# Tuning a minibinder against phosphomevalonate dehydratase

The target is the small subunit of phosphomevalonate dehydratase from Halobacteria: MSSESSDSAAEGAIDAEPITEGQGRGEVLRSDVPISFYGAVEPDTGEFIEDGHPLEGENIAGKVLVFPRGKGSTVGSYVLYGLANNDCAPAAIVNEETETIVATGAILGEIPCLDSPDADLETLEDGERVAVDADAGTIRRV

The starting design is an 82-residue minibinder: GRLILIEAPSGKAEDMLEALKEAEDELSEEGIEIVYKIIRAFEKGEEEFAGKAKIISNSKKFIAFKFPDGDDTVTFTIRKNN

Predicted structure:
Amino acid sequence: MSSESSDSAAEGAIDAEPITEGQGRGEVLRSDVPISFYGAVEPDTGEFIEDGHPLEGENIAGKVLVFPRGKGSTVGSYVLYGLANNDCAPAAIVNEETETIVATGAILGEIPCLDSPDADLETLEDGERVAVDADAGTIRRV
Amino acid sequence: GRLILIEAPSGKAEDMLEALKEAEDELSEEGIEIVYKIIRAFEKGEEEFAGKAKIISNSKKFIAFKFPDGDDTVTFTIRKNN
């Protein structure tokens, strides 16, 4: 494929490893520190409530949630599942590394999830609108 | 329901069975046998499993499945490390 009809936006796409399936798009909400979903996120609303966390006061519903990894209790998997059941889950998750807690929650909640992106997470800036394609393993600006 | 999350050194059946040992105290004997059979089925290249268990994810890094064990439904997730 020598030249495409003006879709050079593919040159800005970030490749990543699929953890789940599906597609989601939304504004980037990035944390540079790990997230413990149990205790940090209100499952009924998607509000981030952990005192002192960089995301405190934000709402994750419909966002492309970007963070290095999950931590904490395995109950965090059920928090992610509950968010999906309450229609306030992230539109997608992008990690540096996905632990079994986040993986299980994303699987149960059918939340598109990628990890190991080919670029530093910092290249995904807060408020940018991106599309995550977990079937293809890509993240791109839209 | 219960969540059981383990990590195996690889996706080889022998490594996943070794990792299963860390979760055996969270399962009945019947539950252990179900997980054993699922891991053996994956070793044979089978991506579907007839019986009490349902495979809910099978990706490069994770296998996840559900099965009844006692009064609960267990969601069992194995991270396959490299």

The site has a helical side and a loop side. The target's helices offer threonines (T74, T100, T104) alongside larger, mostly nonpolar residues such as Y78, I101 and I107. Its loops supply I19 and the acidic E17, E97 and E99, with D115 on a nearby strand.

The starting binder lays L3 and L5, from its first strand, against the helices. Its F62 spans both sides of the site, while K60, K61 and R79 face the acidic residues.

All structures and outcomes here are computed from models of the interface, not measured. Each design is built from the best one so far, the working design, and compared with it.

## Design 1: L5S

Does L5S leave binding intact?

Prediction: No, it impairs binding.

The binder's L5 rests against target T74, T100, I101 and T104. Serine touches only T100, to which it makes a hydrogen bond, and binder L3 picks up target L108. Threonines carry methyl groups as well as hydroxyls, so this patch can welcome a greasy partner. The new contacts probably cannot repay the packing that leucine provides. Leucine stays.

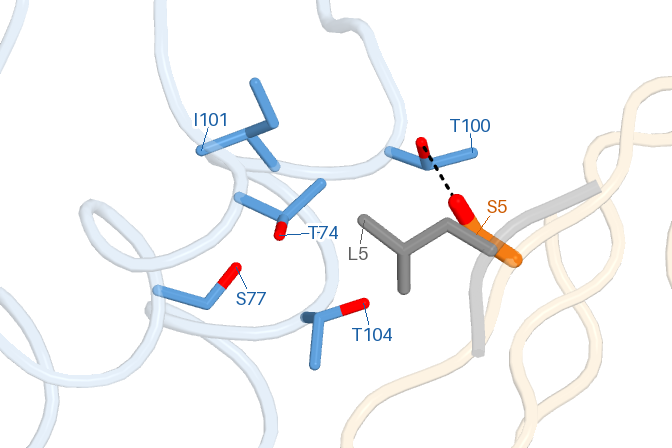
L5S, with the old side chain in gray, the new one in orange, and target T74, S77, T100, I101 and T104 in blue. Each close-up shows one of several predicted models, with close polar atoms joined by dashes; a bond that most other predictions lack is treated as absent in the text.

## Design 2: K60W

What does K60W do to target engagement?

Prediction: Probably weaker engagement.

Lysine and tryptophan both lie against target E17 from this binder loop. The difference appears next door, where binder K61 loses its contact with target E17 and its hydrogen bond to target S116. The bulky indole may be unsettling its neighbor while finding no new partner itself. The swap is dropped.

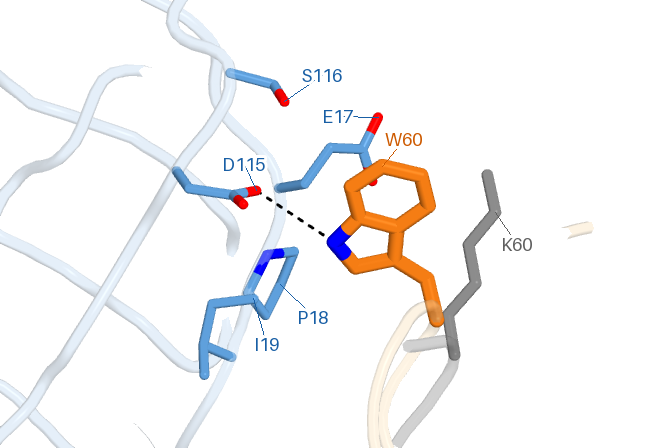
K60W beside target E17, P18, I19, D115 and S116.

## Design 3: F62Y

What's the verdict on F62Y?

Prediction: Unfavorable, with weaker binding.

F62, on the binder's third strand, nestles among target I19, T98, E99, T100 and A103. Tyrosine adds hydrogen bonds to the backbone of T98 and T100, and binder R79 also bonds to the T98 backbone, but the ring stops packing against T98 and E99. Accommodating the hydroxyl, and stripping water from it, may cost more than those bonds return. Phenylalanine is kept.

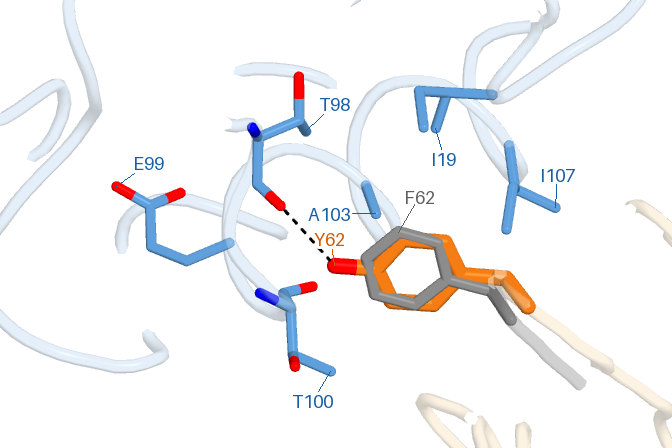
F62Y among target I19, T98, E99, T100, A103 and I107.

## Design 4: R79K

Is the R79K variant a poorer binder than the working design?

Prediction: No, it is a better binder.

On the binder's fourth strand, R79 leans on target E97 and forms a salt bridge with it. Lysine gives up that packing, keeps the salt bridge and adds a hydrogen bond to the backbone of target T98. Its compact charged tip seems better placed to serve both partners. R79K joins the working design.

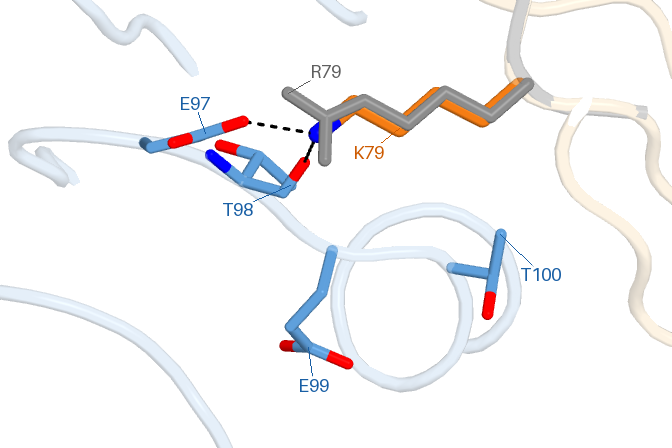
R79K next to target E97, T98, E99 and T100.

## Design 5: K79A

Is K79A likely to make the binder stickier?

Prediction: No, likely less sticky.

Alanine removes both the salt bridge to target E97 and the hydrogen bond to the target's T98 backbone, leaving a methyl group that only grazes T100. This suggests that lysine's reach and charge contribute directly, beyond any benefit of being smaller than arginine. K79 stays.

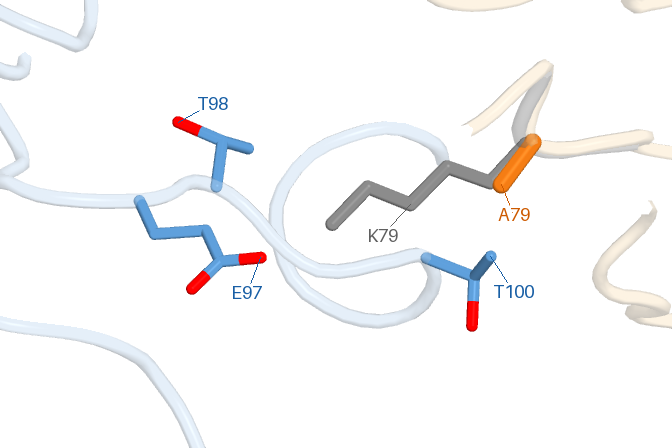
K79A with target E97, T98 and T100.

## Design 6: I32V

Does binding hold up after I32V?

Prediction: Yes, it is essentially untouched.

Position 32 lies in the binder's second helix, where neither residue makes lasting contact with the target. Trimming one carbon there appears to matter little to the interface. With nothing gained, the working design keeps isoleucine.

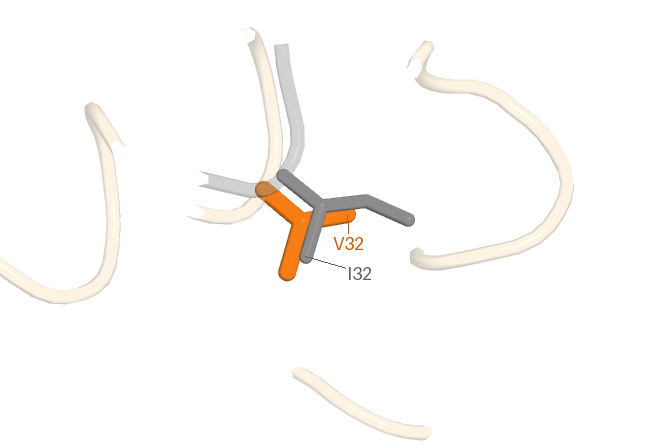
I32V, with no target residue close enough to be drawn.

## Design 7: L5I

How does L5I fare?

Prediction: Very unfavorably, with much weaker binding.

Isoleucine holds on to target T100 and I101 but loses T74 and T104. Binder T77 gains contact with target T100, while binder K79 loses its hydrogen bond to the target's T98 backbone. Leucine and isoleucine have the same atoms, but isoleucine branches closer to the backbone, so shape seems to matter here as well as greasiness. Leucine remains.

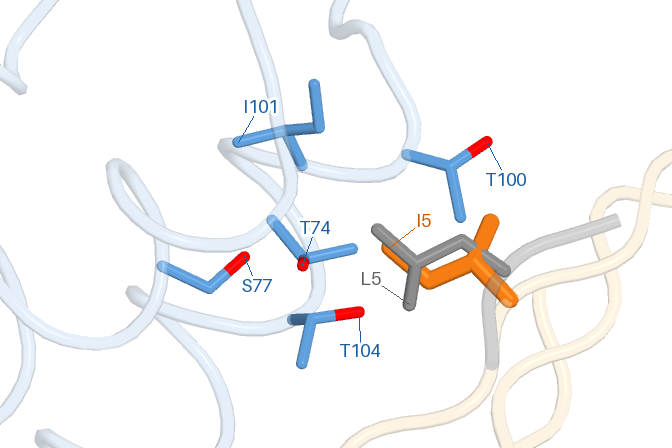
L5I against target T74, S77, T100, I101 and T104.

## Design 8: K61A

Does K61A make a poorer binder than the working design?

Prediction: Yes, a poorer binder.

From its loop, binder K61 runs along target E17 and I19, forms a salt bridge with D115 and hydrogen-bonds to S116. Alanine merely brushes I19, and binder K60 also lets go of E17. Lysine probably suits this spot because its long stem can pack while its charged end meets polar partners. The swap is set aside.

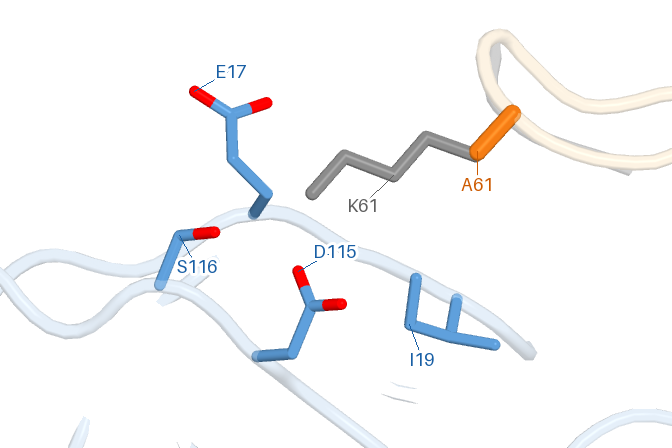
K61A near target E17, I19, D115 and S116.

## Design 9: S57I

Should S57I make the binder stickier toward the target?

Prediction: No, likely far less sticky.

On the binder's second strand, serine and isoleucine both touch target I107. Binder L3 even gains contact with target L108 and a backbone hydrogen bond to Y78. These contacts do not explain the large drop. Serine is retained.

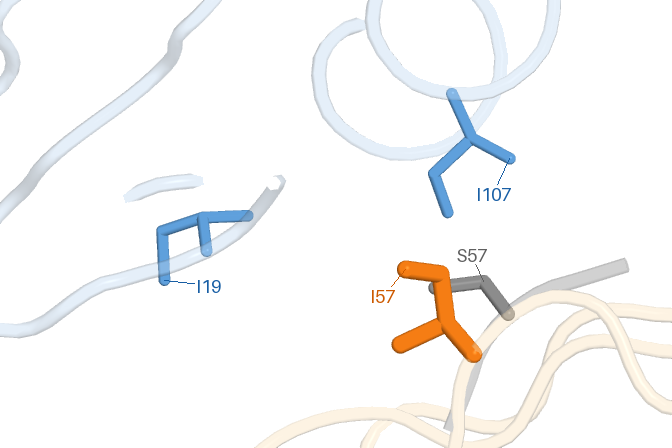
S57I with target I19 and I107.

## Design 10: E7Q, A50P and P68E

Do E7Q, A50P and P68E together leave binding intact?

Prediction: Yes, and they improve it greatly.

On the binder's first strand, E7 hardly reaches target T100. Glutamine settles against T74, T100 and T104, and hydrogen-bonds to target S77 and the T74 backbone. Its neutral amide can both donate and accept hydrogen bonds, a plausible match for this hydroxyl-rich surface.

Other contacts along the strand rearrange. Binder L5 leaves target T74, T100 and I101 and meets S77, while binder L3 gains target Y81 and a backbone hydrogen bond to Y78.

Binder positions 50, in a loop, and 68, on the third strand, have no stable target contact before or after. They could still influence the fold, so no single swap can take the credit. All three enter the working design.

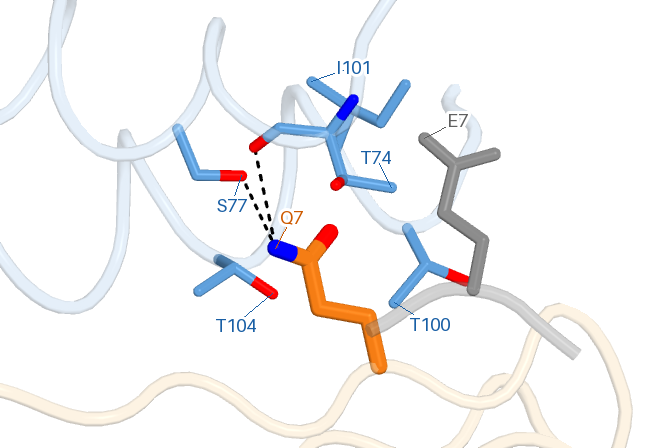
E7Q, with the old binder laid onto the new pose, beside target T74, S77, T100, I101 and T104.

## Design 11: L3F, P9E and K61I

What happens to target engagement with L3F, P9E and K61I?

Prediction: Probably much weaker engagement.

The binder shifts on the target. Its F3 keeps target Y81 but loses Y78, and its loop residue E9 lacks proline's faint touch on target T100. Binder I61 finds target I19, T98 and A103, but cannot make the salt bridges to E97 and D115 or the hydrogen bond to S116 that lysine has in the working design.

Binder L5 also loses contacts, although Q7, S57 and K60 gain polar ones. Removing K61 is a plausible contributor, given K61A, but the effects cannot be separated. None of these swaps is kept.

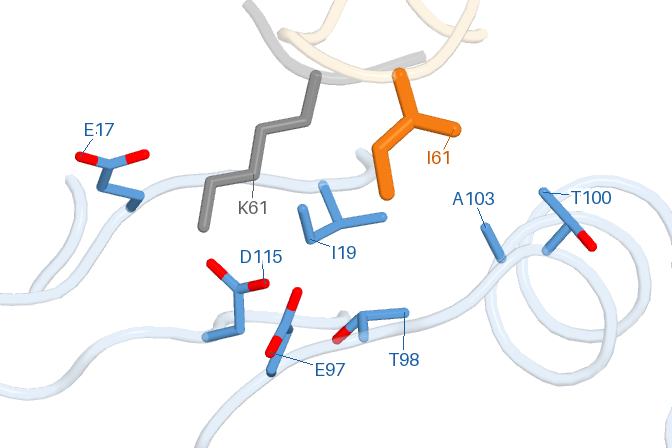
K61I among target E17, I19, E97, T98, T100, A103 and D115.

## Design 12: L5G, P9L and K79N

What's the verdict on L5G, P9L and K79N?

Prediction: Strongly unfavorable, with far weaker binding.

In the working design, L5 sits against target S77, Y78, T104 and L108. Glycine preserves only the backbone hydrogen bond to Y78. The short, neutral N79 loses lysine's links to target E97 and T98, and L9 finds no steady partner.

Elsewhere, binder S59 gains a hydrogen bond to the target's I19 backbone, but binder A8 loses its bond to T100 and K61 sheds some packing. The losses at positions 5 and 79 echo earlier single swaps and probably both contribute. The working design stands.

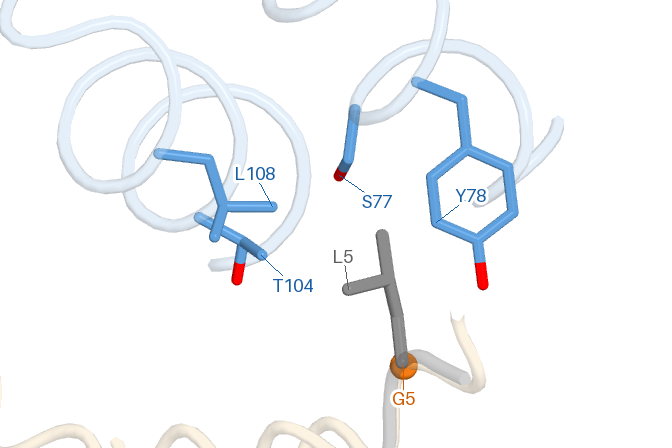
L5G facing target S77, Y78, T104 and L108.

## Design 13: I4T, L5Y and F62E

Is the variant with I4T, L5Y and F62E a poorer binder?

Prediction: Yes, a far poorer binder.

This variant cannot be placed reliably on the target, so its contacts are unknown. Beforehand, binder I4 only skims target Y78, while L5 and F62 are closely packed. Glutamate at 62 would bring a negative charge near target I19 and the acidic E99, and tyrosine at 5 might crowd the helices. Both explanations are conjecture. All three swaps are discarded.

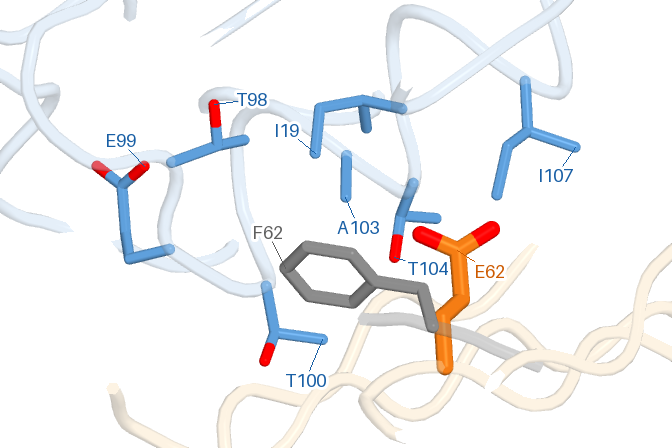
F62E, with the variant laid onto the earlier design's pose, among target residues including I19, T98, E99, T100 and A103.

## Design 14: L5M, Q7T and A8M

Are L5M, Q7T and A8M likely to make the binder stickier?

Prediction: No, likely less sticky.

All three lie on the binder's first strand. M5 keeps leucine's partners and adds target Y81, and M8 preserves the backbone hydrogen bond to target T100. The shorter T7 still touches T100 and T104 but loses its hold on target T74 and S77.

Binder T75 gains target L108, while binder L3 stops packing against Y78 and K79 loses its bond to T98. Reduced reach at position 7 is a reasonable suspect, though this design does not isolate it. The swaps are left behind.

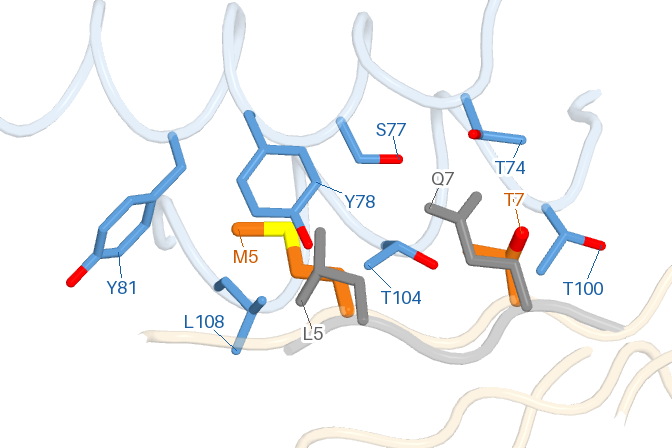
L5M and Q7T with target T74, S77, Y78, Y81, T100, T104 and L108.

## Design 15: K60F

Does K60F leave binding intact?

Prediction: Yes, it is about the same.

Phenylalanine lies against target E17 as lysine does, so a positive charge seems dispensable at this loop position. Unlike tryptophan, it leaves binder K61's contacts alone. The smaller ring may be easier to accommodate, although the two swaps are made in different working designs. K60 stays.

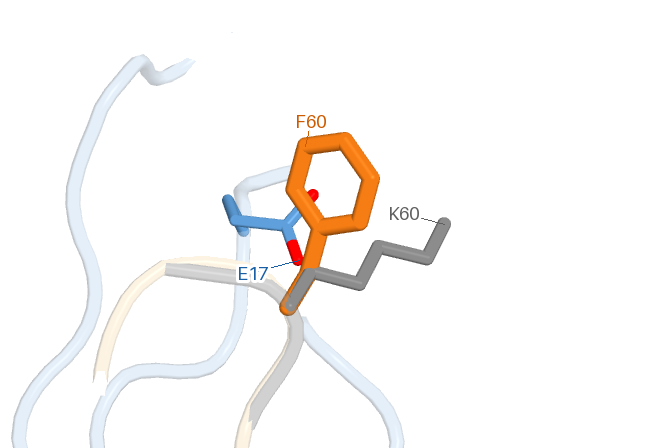
K60F beside target E17.

## Design 16: Q7E, A23K and S59T

How do Q7E, A23K and S59T affect target engagement?

Prediction: Probably no real change in engagement.

This time glutamate at binder position 7 is well seated, hydrogen-bonding to target T74, S77 and T104 and packing against T74, T100, I101 and T104. K23, in the binder's first helix, just grazes T74. In the binder's loop, T59 keeps serine's contact with target I19 and adds a hydrogen bond to its backbone. Binder L5 also gains T74, and K60 forms a salt bridge with target E17.

The extra contacts bring no net benefit, and the swaps are not adopted. Since glutamate can return in this company without a penalty, the earlier gain should not be assigned to E7Q alone.

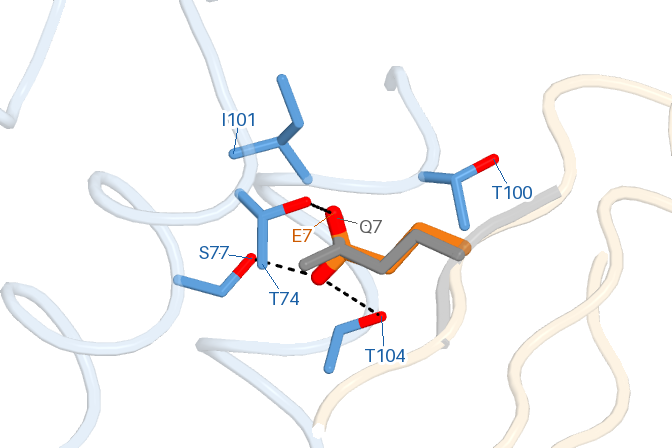
Q7E against target T74, S77, T100, I101 and T104.

## The final design

The best design carries E7Q, A50P, P68E and R79K. It is predicted to bind far better than the starting design, and its interface is modelled with confidence.

Its sequence is: GRLILIQAPSGKAEDMLEALKEAEDELSEEGIEIVYKIIRAFEKGEEEFPGKAKIISNSKKFIAFKFEDGDDTVTFTIKKNN

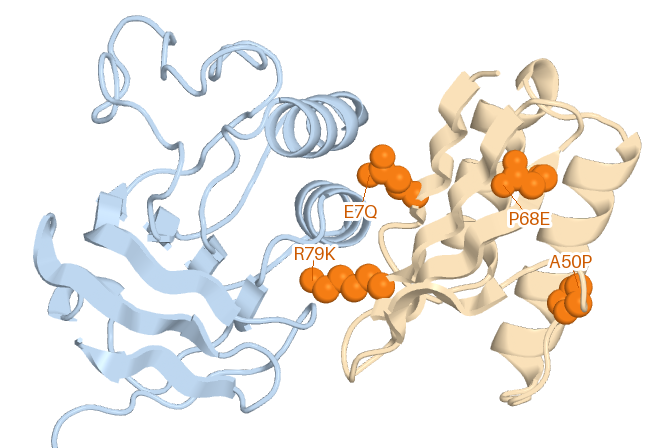
The whole final complex, with the target in pale blue, the binder in pale orange and the side chains that differ from the start as orange spheres.

## What this target wants from a binder

On the helical side, the predictions favor a closely fitted first strand. Binder L3 and L5 gather around target Y78, and position 5 does best with leucine. Position 7 appears to suit a polar side chain long enough to reach target T74 and S77, either glutamine or, in one combination, glutamate.

Between the helices and loops, the models prefer phenylalanine at binder position 62. On the acidic side, they favor lysine at 61, reaching target E97, D115 and S116, and lysine at 79, linking target E97 with the T98 backbone.

The predictions argue against shortening those lysines to neutral residues, putting serine or isoleucine at binder position 5, adding a hydroxyl to F62, or placing isoleucine at 57. Position 60 tolerates phenylalanine but fares worse with tryptophan. Across the site, an added hydrogen bond does not guarantee better predicted binding, so it should be weighed against the packing it displaces.